The surface this binder covers has a greasy side and a charged side. The target, a DUF3016 domain-containing protein from Betaproteobacteria, presents a leucine-rich helix near the start of its chain and a helix lined with lysine, arginine and glutamate near the end. Across them lies an 87-residue minibinder of four helices. All structures and outcomes here are computed predictions, and none has been checked by experiment.

The target: MQKILLSLSLFTLISSNTWAGDAKITWQNPEKYSDIRASHEVQERFQEKLFKHFDKVFTELAAQLPADSSLDITVTDFDLAGEIIPRPGSSVNEVRIIKEIYSPKITFNYVYTHKDQIVSGAENLRDMNYMSGVARSSHRAEFEYEEKMLRKWFVKLQKNKTFPIQ

The starting binder: SEEEKELKESKKQLLPFSIELYKKLEAQKTFKSEEDEERILDKIIKEVAKKYNSKLTELMVKELRFYDHEDAVFLSEIVINQLKKIL

Modelled complex:
Amino acid sequence: MQKILLSLSLFTLISSNTWAGDAKITWQNPEKYSDIRASHEVQERFQEKLFKHFDKVFTELAAQLPADSSLDITVTDFDLAGEIIPRPGSSVNEVRIIKEIYSPKITFNYVYTHKDQIVSGAENLRDMNYMSGVARSSHRAEFEYEEKMLRKWFVKLQKNKTFPIQ
Amino acid sequence: SEEEKELKESKKQLLPFSIELYKKLEAQKTFKSEEDEERILDKIIKEVAKKYNSKLTELMVKELRFYDHEDAVFLSEIVINQLKKIL
Repeated sequence: MQKILLSLSLFTLISSNTWAGDAKITWQNPEKYSDIRASHEVQERFQEKLFKHFDKVFTELAAQLPADSSLDITVTDFDLAGEIIPRPGSSVNEVRIIKEIYSPKITFNYVYTHKDQIVSGAENLRDMNYMSGVARSSHRAEFEYEEKMLRKWFVKLQKNKTFPIQ
Repeated sequence: SEEEKELKESKKQLLPFSIELYKKLEAQKTFKSEEDEERILDKIIKEVAKKYNSKLTELMVKELRFYDHEDAVFLSEIVINQLKKIL
């Protein structure tokens, strides 16, 4: 049996009876990003996976916005949690080391449009405490730290009414 | 459309799930530590989730792993309000 429905998000499914907001994401000059380096994968494939993952995250966030909303995102820097460190004595096994000092960062501009309303901003998100609260998770999903940071950002903007709630 | 009917039934389960979750989270306002907050939040989510076995309640439990207590209250409120518009 195809498990297509398991890949859909909560917000996508509870918005199915109404039009929801759309997202458009531009990954600007990714060769200049601080750290989107693959550890054991081919860089091009890893990068494609990363962009597809966060295209989906932003689309899920936009689904919480009113119908006919547009959320245009331009990512200008991305720094994955951790750091790729060369290992002494091993030329083939670089590893991504997760430590508190290697916090994730994402830099982007956004433009929100709904009818005559246009709201724009620039974000330089960083979670200095990204390792806090790890006890609740027994298994780390790929990009979980970065995804958490974006979802908390969106909740913050909903709470301060920068973004409307559908 | 059998798929539309199944989704609508799942939404009908998600509403009481979200209301109970909201109420239990609102009743618990103080914590001894961040670890205590996370433990209590997880306990409440599991307790409420036991009563439901729908696709949408599973997705909400998965989504809740991204949120602390305060944001979980906010998420529950958003979901309740959205479901009241469409049910």

Each design mutates the working design, the best one so far, and is judged against it.

Does K11->R/E38->D/L41->K/R65->D favour binding or disfavour it?

Result: Neither, the model suggests. In binder helix 1, R11 trades lysine's contacts with target I14 and S16 for a hydrogen bond to the target's L13 backbone. In helix 2, D38 shifts from target G133 and R136 to V134, and K41 lets go of R136. In helix 3, D65 loses the salt bridge to target E144. Binder Y67 and L83 pick up packing, which may offset the losses. The starting binder remains the working design.

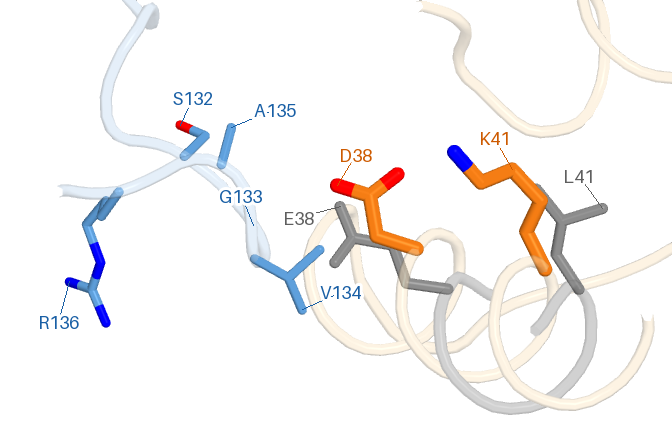
E38->D and L41->K near target G133, V134 and R136, with old side chains in gray, new ones in orange and target residues in blue. These views use one predicted model apiece and draw its polar contacts as dashes; the text goes by what most predictions agree on, which may be fewer bonds.

What impact does K11->Q alone have on binding strength?

Result: Predicted binding strength is about the same. Like arginine, glutamine gives up target I14 and S16 and hydrogen bonds to the L13 backbone. This position seems not to need a positive charge. The mutation is not kept.

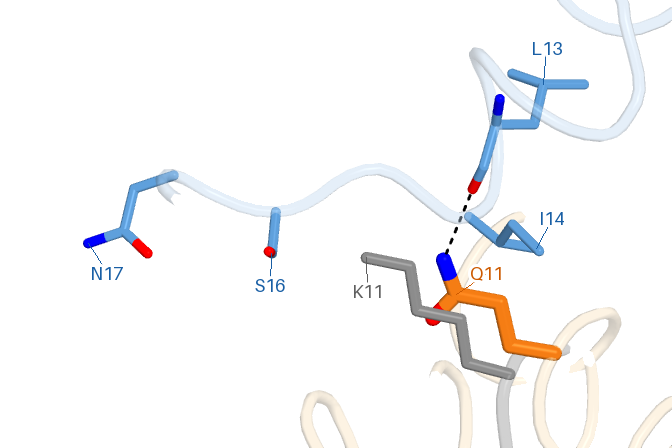
K11->Q beside target L13, I14 and S16.

Does binding get worse or better with Q82->E?

Result: Much worse, by prediction. Q82, in binder helix 4, only brushes target I14, S15 and Q166, yet with glutamate the model cannot place the binder reliably. Such light contacts don't explain the drop, though a negative charge may be unwelcome beside greasy I14 and the end of the target chain.

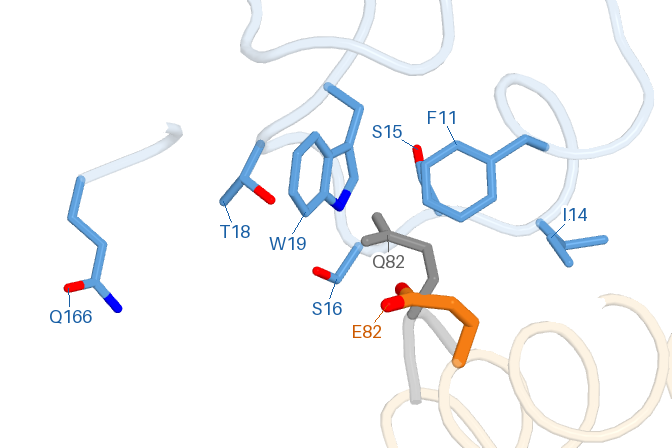
Q82->E near target I14, S15 and Q166.

Does E38->Q/L59->Q/E63->D/F74->R favour binding or disfavour it?

Result: It strongly disfavours it in the model, leaving no dependable binding arrangement. In the working design, E38 rests on target G133 and R136, L59 packs against L10, and E63 forms a salt bridge with R151. F74, in helix 4, nestles among target V155, Q158, K159 and I165. Arginine there would put a positive charge beside K159, but any of the four mutations could contribute.

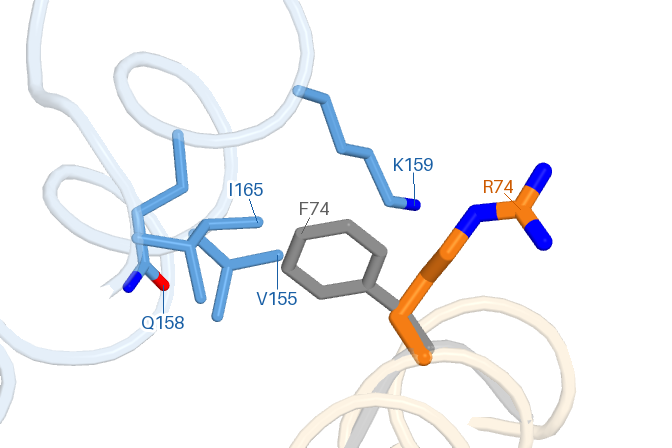
F74->R laid onto the earlier design's pose, with target V155, Q158, K159 and I165.

How does M60->F affect binding strength?

Result: Binding strength is predicted to increase. Both side chains reach from helix 3 to target L10, and the broad, rigid ring plausibly covers that leucine better than flexible methionine. Binder L59 loses touch with L10, but binder Y67, L83 and I86 gain packing against target R151, I14 and S16, respectively. This becomes the working design.

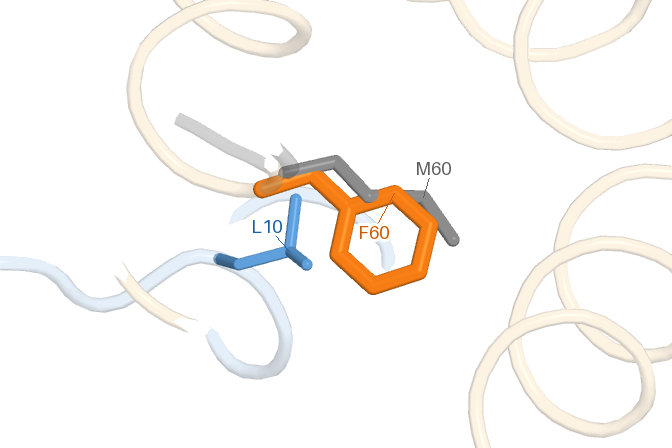
M60->F against target L10.

Is binding worse or better with D71->Y?

Result: Far worse, most likely, as the model no longer settles on a complex. D71, in helix 4, lies against target V155 and makes a salt bridge with K159. Tyrosine removes the charge and adds a bulky ring, and either could be costly on this lysine-rich stretch.

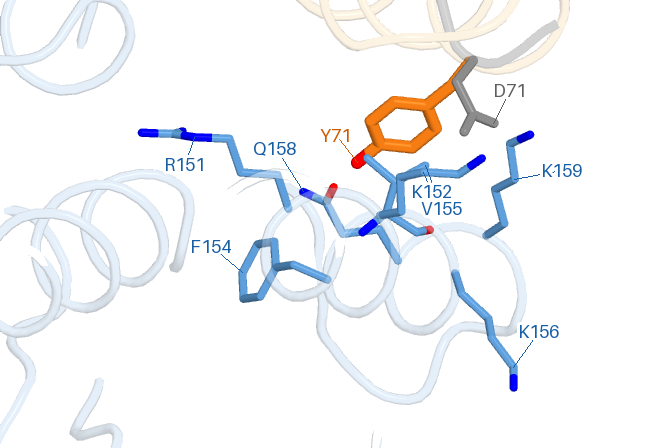
D71->Y laid onto the earlier design's pose, near target K152, V155 and K159.

Does I44->Y/Q82->K/I86->L favour binding or disfavour it?

Result: Favours it, according to the model. Binder Q82 had been packing against target I14 and hydrogen bonding to its backbone, whereas K82 lies against target F11, probably using the hydrocarbon part of its long side chain. Near the binder's tip, L86 keeps target I14 but drops S16. Position 44, in helix 2, has no lasting target contact before or after. Around target I14, binder K11 and L14 move in as V79 and L83 move off. No single mutation can take the credit, and all three join the working design.

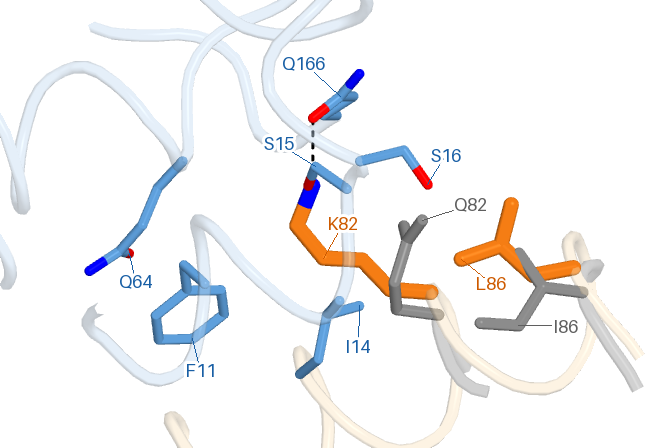
Q82->K and I86->L near target F11, I14 and S16.

What does D68->R/D71->R/F74->A do to binding strength?

Result: Computed binding strength falls sharply, and the binder's placement becomes uncertain. D68, in the loop before helix 4, pairs with target K152, while D71 pairs with both K152 and K159. Arginines would turn those attractions into repulsions, and alanine removes the ring that sits against target V155 and I165. Their separate costs are unknown.

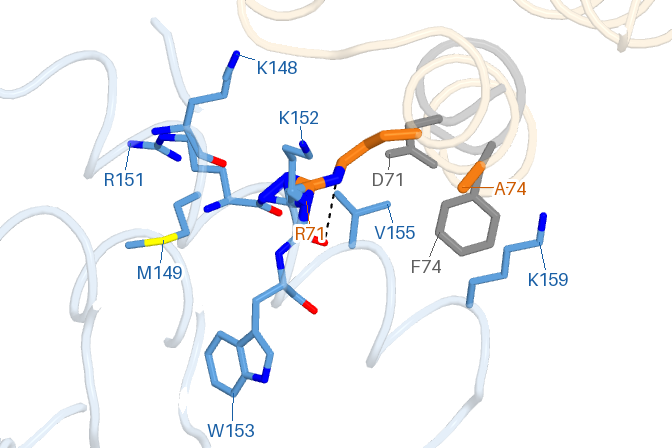
D71->R and F74->A with target K152, V155 and K159.

Does L41->M/R65->T/F74->I/K82->P make binding worse or better?

Result: Much worse, the model predicts, with no convincing docked structure. Binder L41 and R65 have little hold on the target at this stage, so suspicion falls on helix 4. Isoleucine is greasy but lacks the reach of F74's ring. Proline removes the side chain lying on target F11 and tends to break helices.

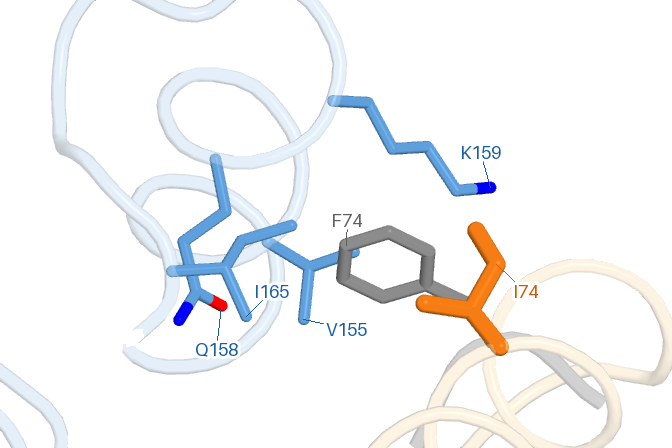
F74->I laid onto the earlier design's pose, with target V155, Q158, K159 and I165.

Does L59->N favour binding or disfavour it?

Result: Disfavours it, in the prediction. In the working design, L59 again packs against target L10, while asparagine only grazes target L6, L8 and L13. A short polar side chain is probably a poor partner for so many leucines. Binder E38 also loses its hydrogen bond to the target's G133 backbone. Leucine stays.

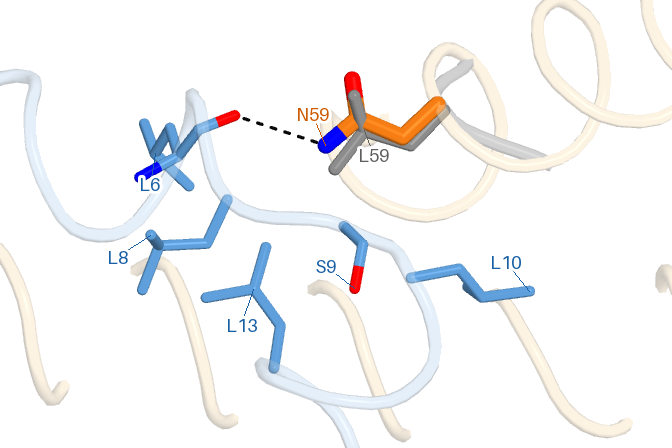
L59->N among target L6, L8, L10 and L13.

What is the impact of E38->D/F60->Y/E63->I/Y67->Q on binding strength?

Result: Binding strength is expected to drop steeply, and the model finds no pose it trusts. Isoleucine cannot keep E63's salt bridge to target R151, and glutamine lacks the ring that Y67, in the loop after helix 3, lays on R151 and V155. Tyrosine at 60 brings a hydroxyl toward greasy target L10, and D38 shortens the side chain that reaches G133. The blame cannot be divided among them.

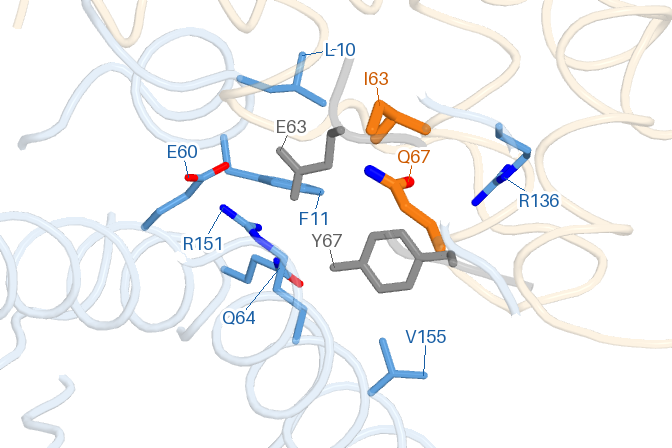
Y67->Q and E63->I laid onto the earlier design's pose, near target R151 and V155.

Is binding worse or better with K11->R/Q13->K/H69->R/D71->E?

Result: Better, most likely. E71 keeps the negative charge and the salt bridge to target K152. It loses the bridge to K159, but its longer side chain packs against K152 as well as V155. Nearby, binder Y67 gains contact with K152, and L75 with V155. R11 moves its hydrogen bond from the backbone of target I14 to that of L13, while binder K13 and R69, like their predecessors, make no stable contact. The tighter packing around E71 is a plausible cause, though it is not tested alone. All four mutations enter the working design.

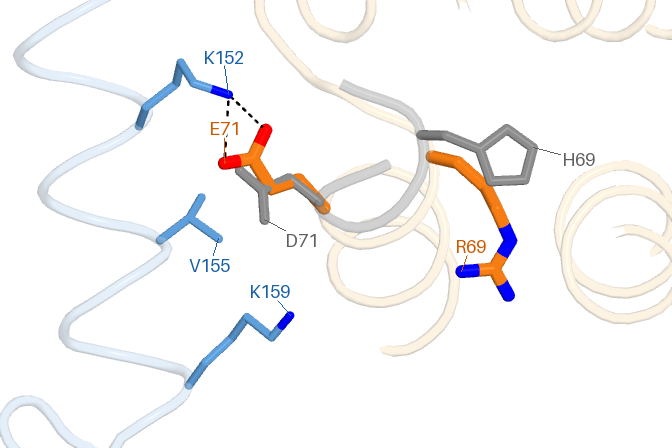
D71->E and H69->R with target K152, V155 and K159.

Does F74->M favour binding or disfavour it?

Result: It strongly disfavours predicted binding. Methionine still touches target Q158 and K159 but loses V155 and I165, the hydrophobic part of the site. Contacts shift elsewhere too, with binder Y67 leaving target K152 and binder K82 reaching target A63 and Q64. This design isolates position 74, and it suggests that greasiness alone is not enough without the ring's size and shape.

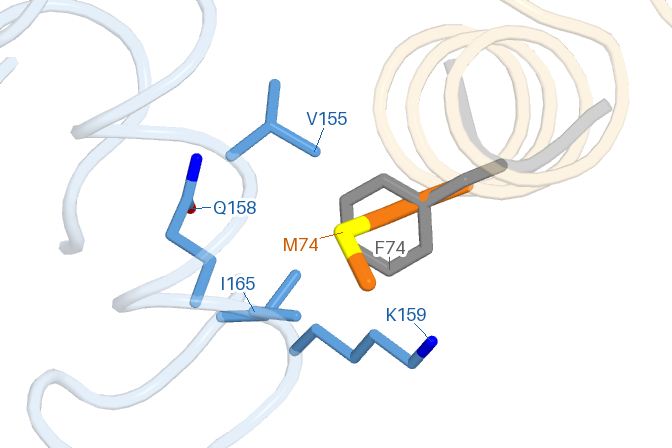
F74->M among target V155, Q158, K159 and I165.

How does V73->L change binding strength?

Result: Computed binding strength is essentially unaffected. Though next to F74 in helix 4, neither valine nor leucine engages the target. Binder E70 loses its salt bridge to target K159 and binder K82 slips off target F11, without apparent cost. Valine stays.

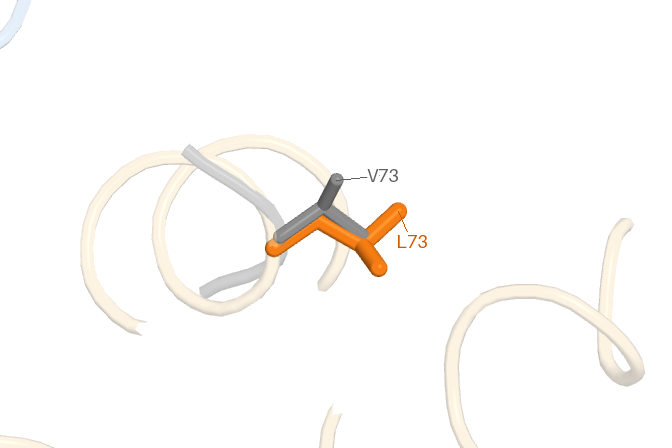
V73->L, with no target residue close enough to be drawn.

Does binding get worse or better with K55->N?

Result: Most likely neither. In helix 3, asparagine leans on target L5 just as lysine does, so length and charge seem to matter little here. Binder V79 loses contact with target F11. The working design is unchanged.

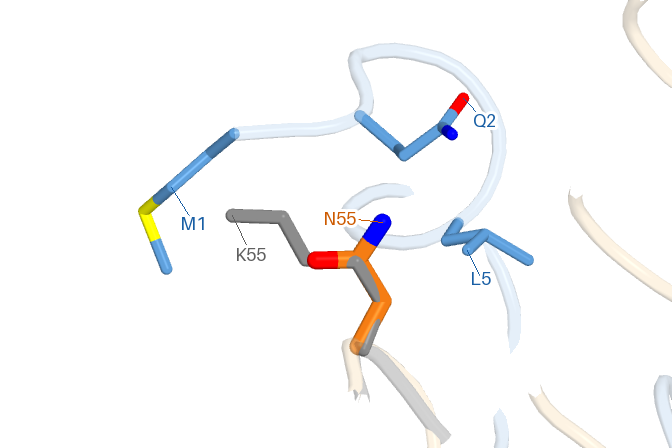
K55->N near target M1, Q2 and L5.

The best design overall carries K11->R/Q13->K/I44->Y/M60->F/H69->R/D71->E/Q82->K/I86->L. It is predicted to bind far better than the starting binder, with a confidently modelled interface.

Its sequence: SEEEKELKESRKKLLPFSIELYKKLEAQKTFKSEEDEERILDKYIKEVAKKYNSKLTELFVKELRFYDREEAVFLSEIVINKLKKLL

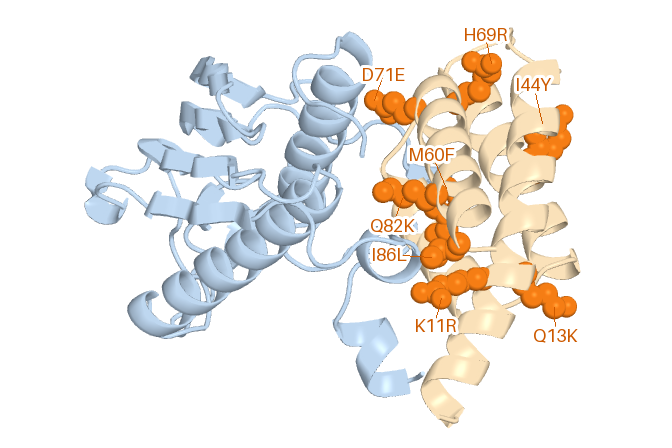
The final complex, with the target in pale blue, the binder in pale orange and the side chains that differ from the start as orange spheres.

So what does this target want? On its greasy helix, the predictions favour hydrophobic cover. That means phenylalanine at binder position 60 against target L10, leucine at 56 and 59, and I78, V79, L83 and L86 around target F11 and I14. Lysine at 82 fits alongside them in the best design.

On the charged helix, the predictions favour phenylalanine at 74, spanning target V155 and I165, and an acidic residue at 71 facing the lysines. The best design also sets E63 and E70 against target R151 and K159, lays the rings of F66 and Y67 along this helix, and makes backbone hydrogen bonds to target R136, though none of these features is tested alone.

Binder positions 11, 55 and 73 tolerate the substitutions tried. The changes the predictions warn against are asparagine at 59, glutamate at 82, losing the acid at 71 and replacing the ring at 74, even with another hydrophobic side chain.